Designing a minibinder against a C4-type zinc ribbon domain-containing protein

The target is a C4-type zinc ribbon domain-containing protein, with the sequence: MAKKEAADLSVEEKLKTLYQLQTTLSGIDEKKALRGELPLEVQDLEDELEGLNIRVDKIKHDIADAEDAIHGNQQLIQEAQKSVERYQHQLDEVKNNREYDTLTKEIEYQSLEIELANKKIKEAAMAIDERKRDLEMAQQTISERQIDLDEKREELDEIMQETREEEDKLKARAKELELKIEPRLLTSFKRIRKNARNGLGIVYVQRDACGGCFNKIPPQRQLDIRMHKKIIVCEYCGRILVDPELAGVTISPAATEEKPKRAKRTTRKKKDAPAED

The starting binder has the sequence: SYVARAEALIAFVEILIAFLEQIRAQAPPGDVNKLERADYMKDLAERYLARLERLEALFRNGEDSELLRQRLEKLRKLVAKVRAIVENIRAQ

Modelled complex:
Amino acid sequence: MAKKEAADLSVEEKLKTLYQLQTTLSGIDEKKALRGELPLEVQDLEDELEGLNIRVDKIKHDIADAEDAIHGNQQLIQEAQKSVERYQHQLDEVKNNREYDTLTKEIEYQSLEIELANKKIKEAAMAIDERKRDLEMAQQTISERQIDLDEKREELDEIMQETREEEDKLKARAKELELKIEPRLLTSFKRIRKNARNGLGIVYVQRDACGGCFNKIPPQRQLDIRMHKKIIVCEYCGRILVDPELAGVTISPAATEEKPKRAKRTTRKKKDAPAED
Amino acid sequence: SYVARAEALIAFVEILIAFLEQIRAQAPPGDVNKLERADYMKDLAERYLARLERLEALFRNGEDSELLRQRLEKLRKLVAKVRAIVENIRAQ
């Protein structure tokens, strides 16, 4: 069927072209929305992994600090043991009770210091063992999350490439359709569409109502819409109104050709449902 | 052929999912770490299965390209990592 020049386009053809443009623009919006959310999911997982790596570094630092504390207390024990030996040798040469009591007190002091240092070593060793278990668990989590991140990055790359290619095709289609529409009508349509919450600037009549805001449309106005003699807008929301047939929605009075030839996905859930025939 | 390779990986991932379901069924209810690891890895393996099934369908339709071959190899490596983690969970 040969296409008429733009100067020959009827109001019906202009409205049909405008509805096709809206479908194309909505497709662009869907591609943008999908593309915008997936990078955030990847970033969230990247941030989780960074936090886990920081935690691993802290755990390693804590282990190193506890190992240093063990070394320091081992040195204290060695020094205290040498002091005890020295004082014990001095006891062999003591001639009075005052010197004996003094040396005995010093040995007791050093023995208590050894006992305290051994307790600190035991506590640090237990802490090291606990932190090593924490480290192993954190490293397991990092490894498992890294596998998930690698797959999500691959999925993101695929979707980004496919989404951009499809969006570019839709943009080219939209530009083509816009050239067929007079500039004032196009500007008005885009303004209506931009102000509409659902991004619809042209809708078809559904159940005697506007397909965008669902306010009822008087019967005379519905007749005028079907006549395609002028552009009619909703008095409530300002959207352009068309009939379902112009929008490509087929309402068939004869259902003889609508057999479910395609094995539709089961609309009924299969539970222990009785066979009703 | 690449159809056969995809089919083999699909079968292997289905085995891994079955092992993860068995781990979940046999783990003590109080072993929260083991259960959470098994559930996470099962969800991951199910995502890989879906991607492998899509690749198999593409190869069956004759859409054999270097890009699709690379995607299959990357998935094979990811499945091997999941297998290693499943064995670690089982040993736990």
């Amino acid at each position: 069927m040969a296409k008429k020049e733009a100067a020959d386009l009827s109001v019906e053809e202009k409205l049909k072209t405008l509805y096709q443009l809206q479908t194309t623009l909505s497709g662009i919006d869907e591609k943008k929305a999908l593309r915008g959310e997936l990078p955030l999911e990847v970033q969230d997982l990247e941030d989780e992994l960074e936090g886990l790596n920081i935690r691993v570094d802290k755990i390693k630092h804590d282990i190193a600090d506890a190992e240093d504390a063990i070394h320091g207390n081992q040195q204290l024990i060695q020094e205290a043991q040498k002091s005890v030996e020295r004082y014990q040798h001095q006891l062999d040469e003591v001639k009075n009770n005052r010197e004996y009591d003094t040396l005995t007190k010093e040995i007791e002091y050093q023995s208590l210091e050894i006992e305290l240092a051994n307790k600190k070593i035991k506590e640090a060793a237990m802490a090291i063992d606990e932190r090593k278990r924490d480290l192993e668990m954190a490293q397991q989590t990092i490894s498992e999350r890294q596998i998930d991140l690698d797959e999500k990055r691959e999925e993101l790359d695929e979707i980004m490439q496919e989404t951009r290619e499809e969006e570019d095709k839709l943009k080219a289609r939209a530009k083509e359709l816009e050239l067929k529409i007079e500039p004032r009508l196009l500007t008005s349509f885009k303004r209506i569409r931009k102000n509409a919450r659902n991004g619809l600037g042209i809708v078809y009549v559904q159940r005697d109502a506007c397909g965008g805001c669902f306010n009822k449309i008087p019967p005379q106005r519905q007749l005028d819409i079907r006549m395609h003699k002028k552009i009619i807008v909703c008095e409530y929301c300002g959207r352009i109104l068309v009939d379902p047939e112009l929008a490509g929605v087929t309402i068939s009075p004869a259902a003889t050709e609508e057999k479910p030839k395609r094995a539709k996905r089961t609309t009924r859930k299969k539970k222990d449902a009785p066979a009703e025939d | 052929s690449y159809v056969a390779r995809a089919e083999a990986l699909i079968a292997f991932v289905e085995i891994l999912i079955a092992f993860l379901e068995q781990i979940r069924a046999q783990a003590p209810p109080g072993d929260v770490n083991k259960l959470e690891r098994a559930d996470y890895m099962k969800d991951l393996a199910e995502r890989y299965l879906a991607r492998l099934e899509r690749l198999e369908a593409l190869f069956r339709n004759g859409e054999d390209s270097e890009l699709l071959r690379q995607r299959l190899e990357k998935l094979r490596k990811l499945v091997a990592k999941v297998r290693a983690i499943v064995e670690n969970i089982r040993a736990q």

Every structure and outcome described here is a prediction from a structural model, plausible but not verified by experiment.

1. S65T yields a binder that is predicted to grip the target more firmly than the starting design. Position 65 lies in a binder loop, where neither serine nor threonine keeps a lasting contact with the target. Elsewhere, binder N88 gains a hydrogen bond to target Q140, so the benefit may be indirect. This variant becomes the running best.

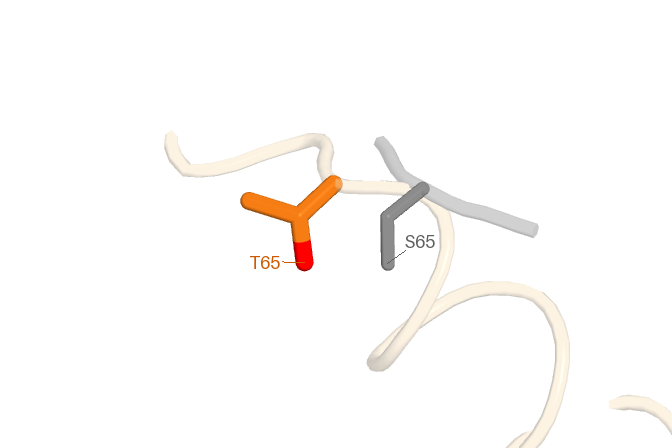
S65T, with no target residue near enough to draw; close-ups show the old side chain in gray, the new one in orange and any target residues in blue. Only one of the repeated predictions is pictured each time, with dashes for its possible hydrogen bonds; the text follows the consensus of the predictions, so the two can differ.

2. Versus the running best, N33F/L78I is predicted to bind better. In binder helix 2, N33 rests against target M137, whereas the larger phenylalanine covers both M137 and Q140. In helix 3, L78 packs against target E151, but isoleucine only grazes target I147. The pose also shifts. An aromatic ring is a good partner for methionine, although this pair of edits cannot tell us which one helps. Both are carried forward.

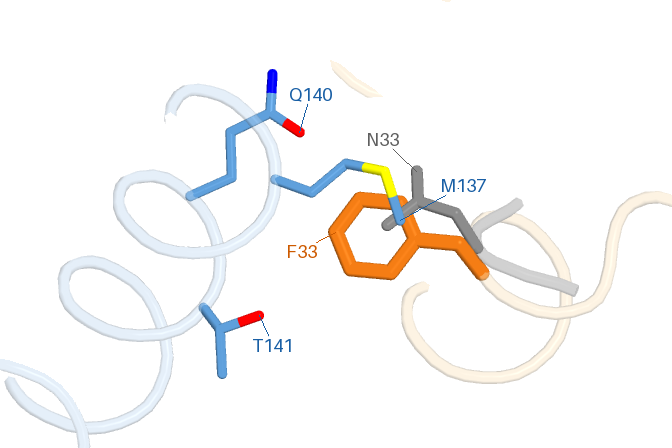
N33F, with target M137, Q140 and T141.

3. Per the model, F33N probably lowers affinity for the target. The restored asparagine only brushes target M137 and Q140, and binder N88 loses its hydrogen bond to Q140. Because I78 stays in place, this reversal isolates position 33: phenylalanine contributes in its own right, presumably by burying more nonpolar surface. The running best keeps F33.

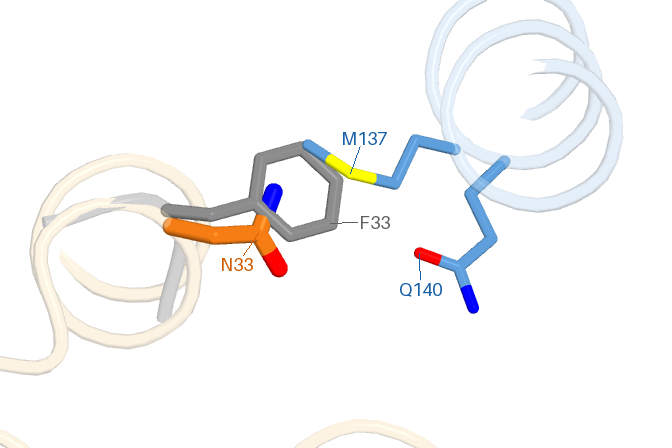
F33N beside target M137 and Q140, with the old binder laid onto the new pose.

4. Y48W yields a binder that, compared to the running best, is expected to grip the target more firmly. In binder helix 2, tyrosine lies against target E151 and forms a hydrogen bond to the backbone of target I147. Tryptophan gives up that bond and packs against both residues. As the pose shifts, binder R47 trades its salt bridge with target D148 for one with E155, and binder R51 settles against E155 too. The broader ring or the rearranged arginines may more than repay the lost bond. W48 is kept.

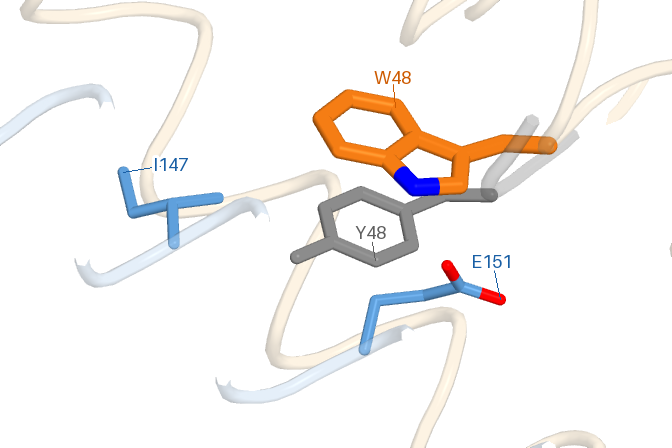
Y48W, with target I147 and E151.

5. Versus the running best, L58M/L67Q is predicted to bind worse. Position 58, in binder helix 2, has no stable target contact before or after. In helix 3, glutamine turns the glancing contact of L67 with target Q161 into a hydrogen bond. The pose moves: binder R47 swings from target E155 and K152 back to D148, and binder W48 leaves target I147, while binder Y40 and L44 gain packing. A new hydrogen bond thus need not mean a net gain. Neither edit is kept.

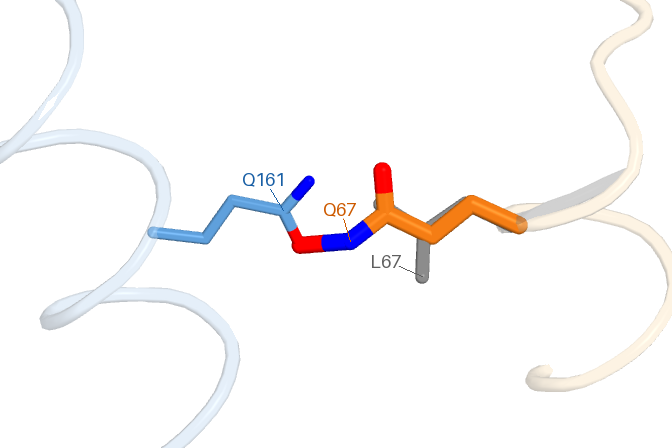
L67Q beside target Q161, with the old binder laid onto the new pose.

6. Per the model, P28D probably lowers affinity sharply. P28 sits in a binder loop without a persistent target contact, and the variant cannot be placed reliably on the target, so contacts offer no explanation. Proline restricts the backbone and may hold the loop in shape, while aspartate adds negative charge to a binder that faces an acidic surface. P28 stays.

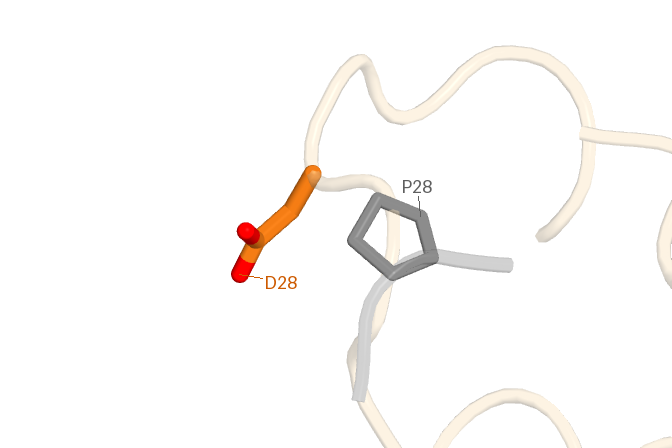
P28D, with the variant laid onto the earlier design's pose and no target residue near enough to draw.

7. K74L/Q92F yields a binder that is predicted to grip the target far less firmly than the running best. In binder helix 3, leucine still lies against target E154 but cannot form lysine's salt bridge to it. At the binder's C terminus, Q92 skims target E136 and Q140, whereas phenylalanine packs against E136 and M137. The pose shifts, binder R37 loses its hydrogen bond to target Q140, and binder R47 loses its salt bridge to target E151 and its packing with K152. The lost polar pairings are a plausible cause, though neither edit is isolated. Both are dropped.

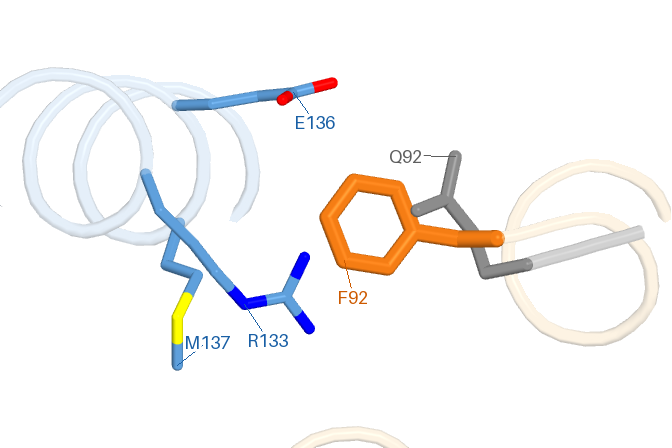
Q92F beside target R133, E136 and M137, with the old binder laid onto the new pose.

8. Versus the running best, F33I/Y40R is computed to bind much worse. Both edits remove aromatic rings from binder helix 2. F33 covers target M137 and Q140, while Y40 lies against target R145 and D148 and forms a hydrogen bond to D148. The variant's placement is too uncertain to read new contacts. Arginine might be repelled by target R145, and isoleucine may cover less surface, but the two effects cannot be separated. The running best is unchanged.

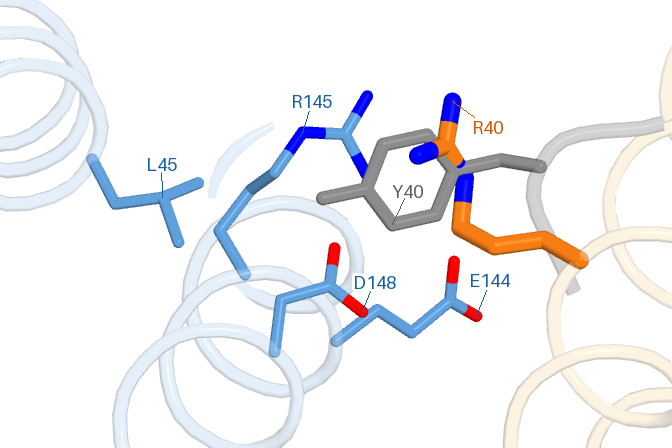
Y40R, with target L45, E144, R145 and D148.

9. Per the model, L67Q probably leaves affinity about the same. Glutamine again forms a hydrogen bond to target Q161, which leucine hardly reaches, and binder R47 gains a salt bridge to target D148. An exposed hydrogen bond often earns little because it replaces bonds to water. By comparison, the loss in variant 5 seems to come from L58M, alone or in combination with L67Q. The running best keeps L67.

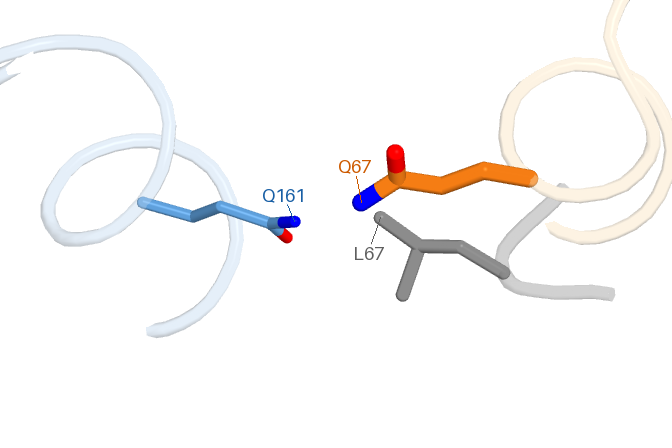
L67Q, with target Q161.

10. F19Q yields a binder that, compared to the running best, is expected to grip the target far less firmly. F19, in binder helix 1, makes no sustained contact with the target. The variant adopts a different pose, in which glutamine lightly touches target I54. The phenylalanine may support the packing of the binder's own helices, which a polar side chain would do poorly. F19 is retained.

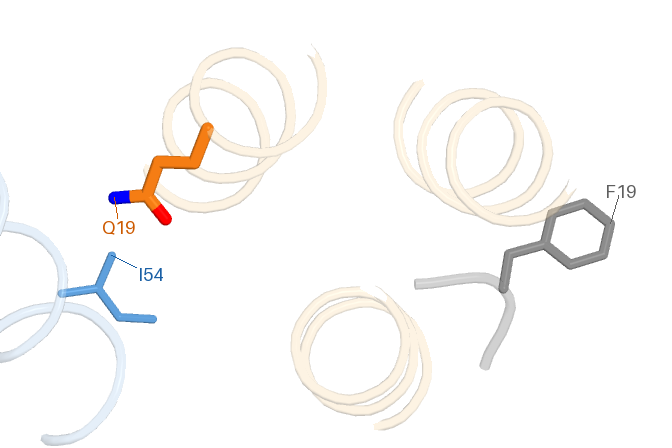
F19Q beside target I54, with the old binder laid onto the new pose.

11. Versus the running best, E7Q/L58M/L67Q is predicted to bind worse. Binder positions 7, in helix 1, and 58 have no regular target contact in either form, and Q67 bonds to target Q161 as before. Binder Y40 and L44 gain packing, but binder F33 slips off target Q140, and binder R47 again leaves target K152 and E155 for D148. The resemblance to variant 5 adds suspicion that L58M acts through the binder's fold, while the effect of E7Q remains unknown. None is kept.

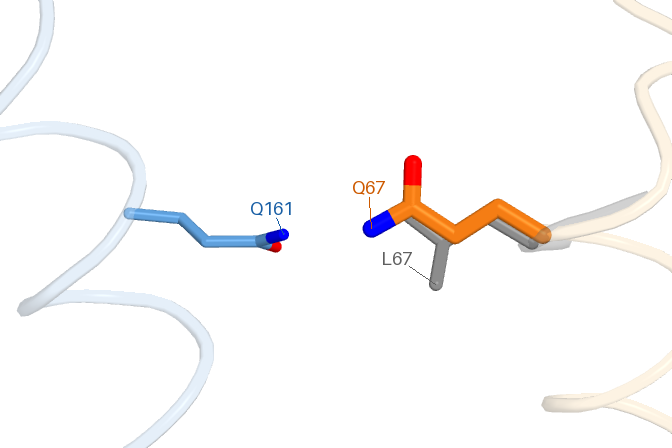
L67Q and target Q161, with the old binder superimposed on the new pose.

12. Per the model, F33Q probably lowers affinity greatly. Glutamine still rests on target M137 and replaces the ring's packing against Q140 with a hydrogen bond. Farther along, binder R47 and R51 lose their contacts with target E155, although R47 gains a salt bridge to target D148. Since both asparagine and glutamine fall short of phenylalanine, this site appears to reward a broad nonpolar face over an amide. F33 stays.

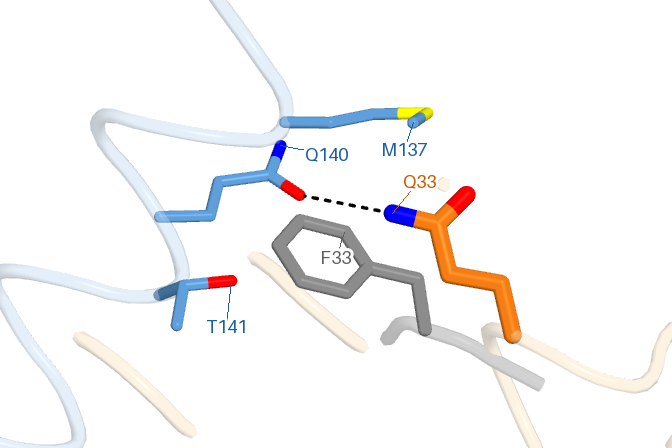
F33Q, with target M137, Q140 and T141.

13. Y40H/W48R yields a binder whose predicted grip is much weaker than that of the running best. The edits replace the helix 2 tyrosine that meets target R145 and D148 and the tryptophan that meets target I147 and E151. No dependable pose emerges for the variant. Histidine may be too short to bond as tyrosine does, and arginine may suit I147 poorly. As in variant 8, a second edit prevents us from blaming the loss of Y40 alone. Both edits are discarded.

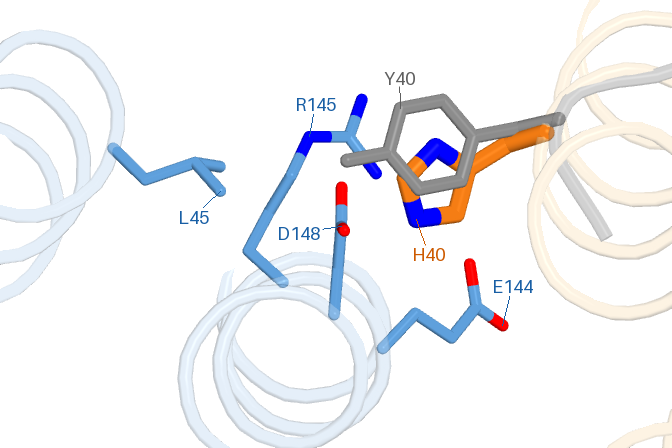
Y40H beside target L45, E144, R145 and D148, with the variant laid onto the earlier design's pose.

14. Versus the running best, W48M/E56L/I85A is predicted to bind better. In binder helix 2, M48 keeps the packing against target E151 but not I147, and position 56 has no consistent target contact either way. In helix 3, alanine only grazes target E144 and I147, where I85 packs closely. Meanwhile binder L44 gains packing against target I147 and E151, and binder R47 moves from target K152 and E155 to D148. Smaller side chains may let L44 seat more closely, and leucine may stabilize helix 2, but no single edit can take the credit. The same R47 switch occurs in losing variants, so it does not explain the outcome. All three edits are carried forward.

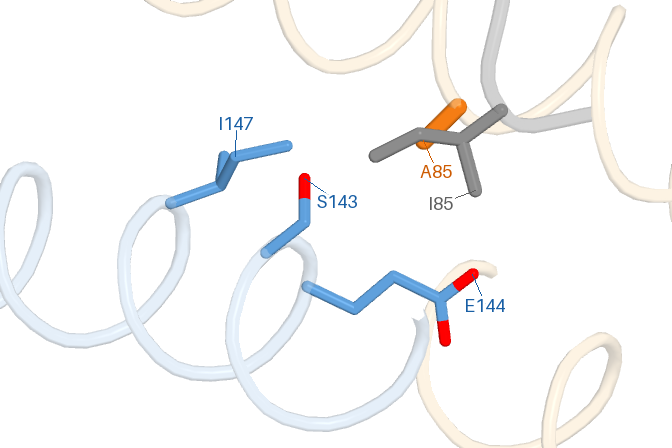
I85A, with target S143, E144 and I147.

15. Per the model, K74R probably does not appreciably alter affinity. At this site in binder helix 3, arginine packs against target E154 and forms a salt bridge with it, just as lysine does. Either long, positively charged side chain seems to serve. The running best keeps K74.

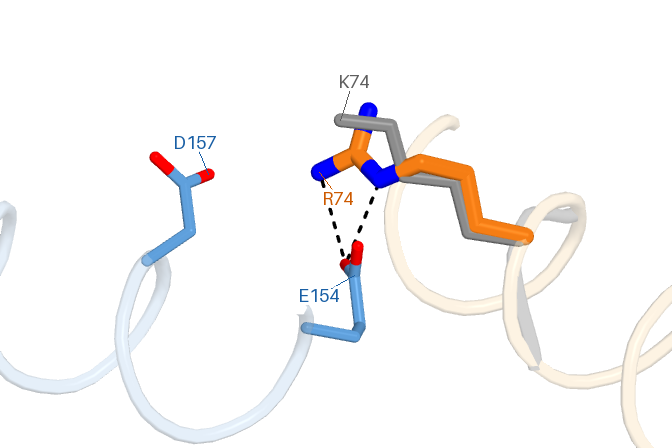
K74R beside target E154 and D157, with the old binder laid onto the new pose.

16. A4E/A57Q/L67E yields a binder that is expected to grip the target about as firmly as the running best. Binder positions 4, in helix 1, and 57, in helix 2, hold no lasting target contact before or after. E67 replaces leucine's faint contact with target Q161 by a hydrogen bond. As in variant 9, that bond brings no evident benefit, and the edits are not adopted.

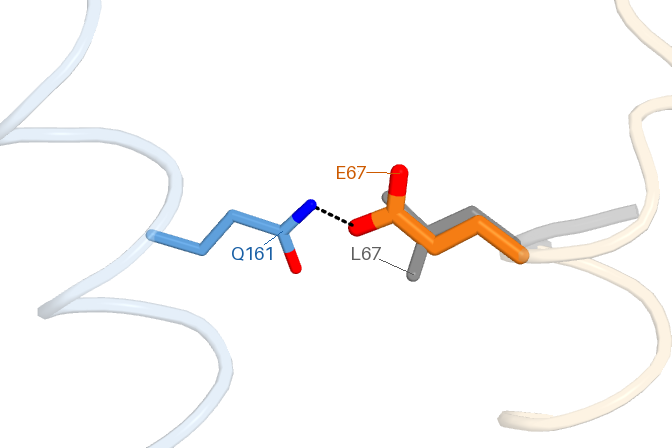
L67E, with target Q161.

The best design overall is variant 14, which differs from the start by N33F/Y48M/E56L/S65T/L78I/I85A. It is predicted to bind far better than the starting design, with a confidently modelled interface. Its sequence is: SYVARAEALIAFVEILIAFLEQIRAQAPPGDVFKLERADYMKDLAERMLARLERLLALFRNGEDTELLRQRLEKLRKIVAKVRAAVENIRAQ

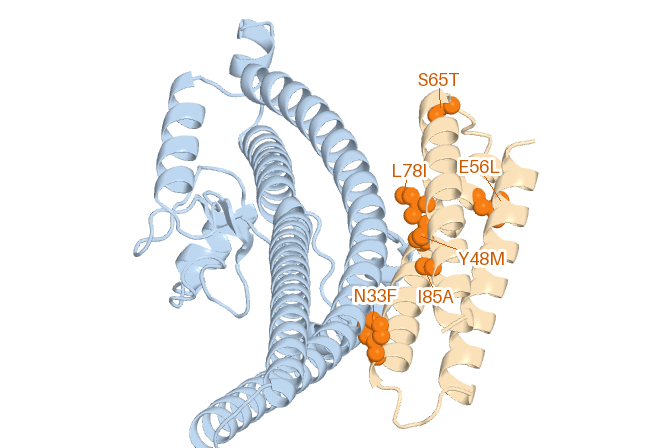
The whole final complex, with the target in pale blue, the binder in pale orange and the side chains that differ from the start as orange spheres.

The predictions favor a binder that lays helices 2 and 3 along the target's acidic helical stretch from E136 to E162 and meets it with long, positive side chains. In the best design, binder R37 pairs with target E144, R47 with D148, R51 with E151 and E158, R71 with E158 and E162, K74 with E154, and K81 with D150. Of these binder positions only 74 is varied, and there lysine and arginine do about equally well.

The predictions also favor nonpolar packing among these charges. The clearest case is binder position 33, where phenylalanine over target M137 and Q140 beats both amides. Binder Y40 offers a ring to target R145 and a hydrogen bond to D148, and it seems worth keeping, although it is never edited alone. Binder M41, L44, M48 and I78 provide hydrophobic cover from target E144 to E151. Bulk is not always needed: tryptophan beats tyrosine at position 48, yet the best design has methionine there and alanine at 85.

The predictions argue against amides at binder position 33 and against F19Q and P28D, which are costly even though the original residues make no steady contact with the target. Less directly, they argue against L58M and against removing the positive charge at position 74. They give no reason to add a hydrogen bond to target Q161, or to buy one to Q140 at the price of the F33 ring.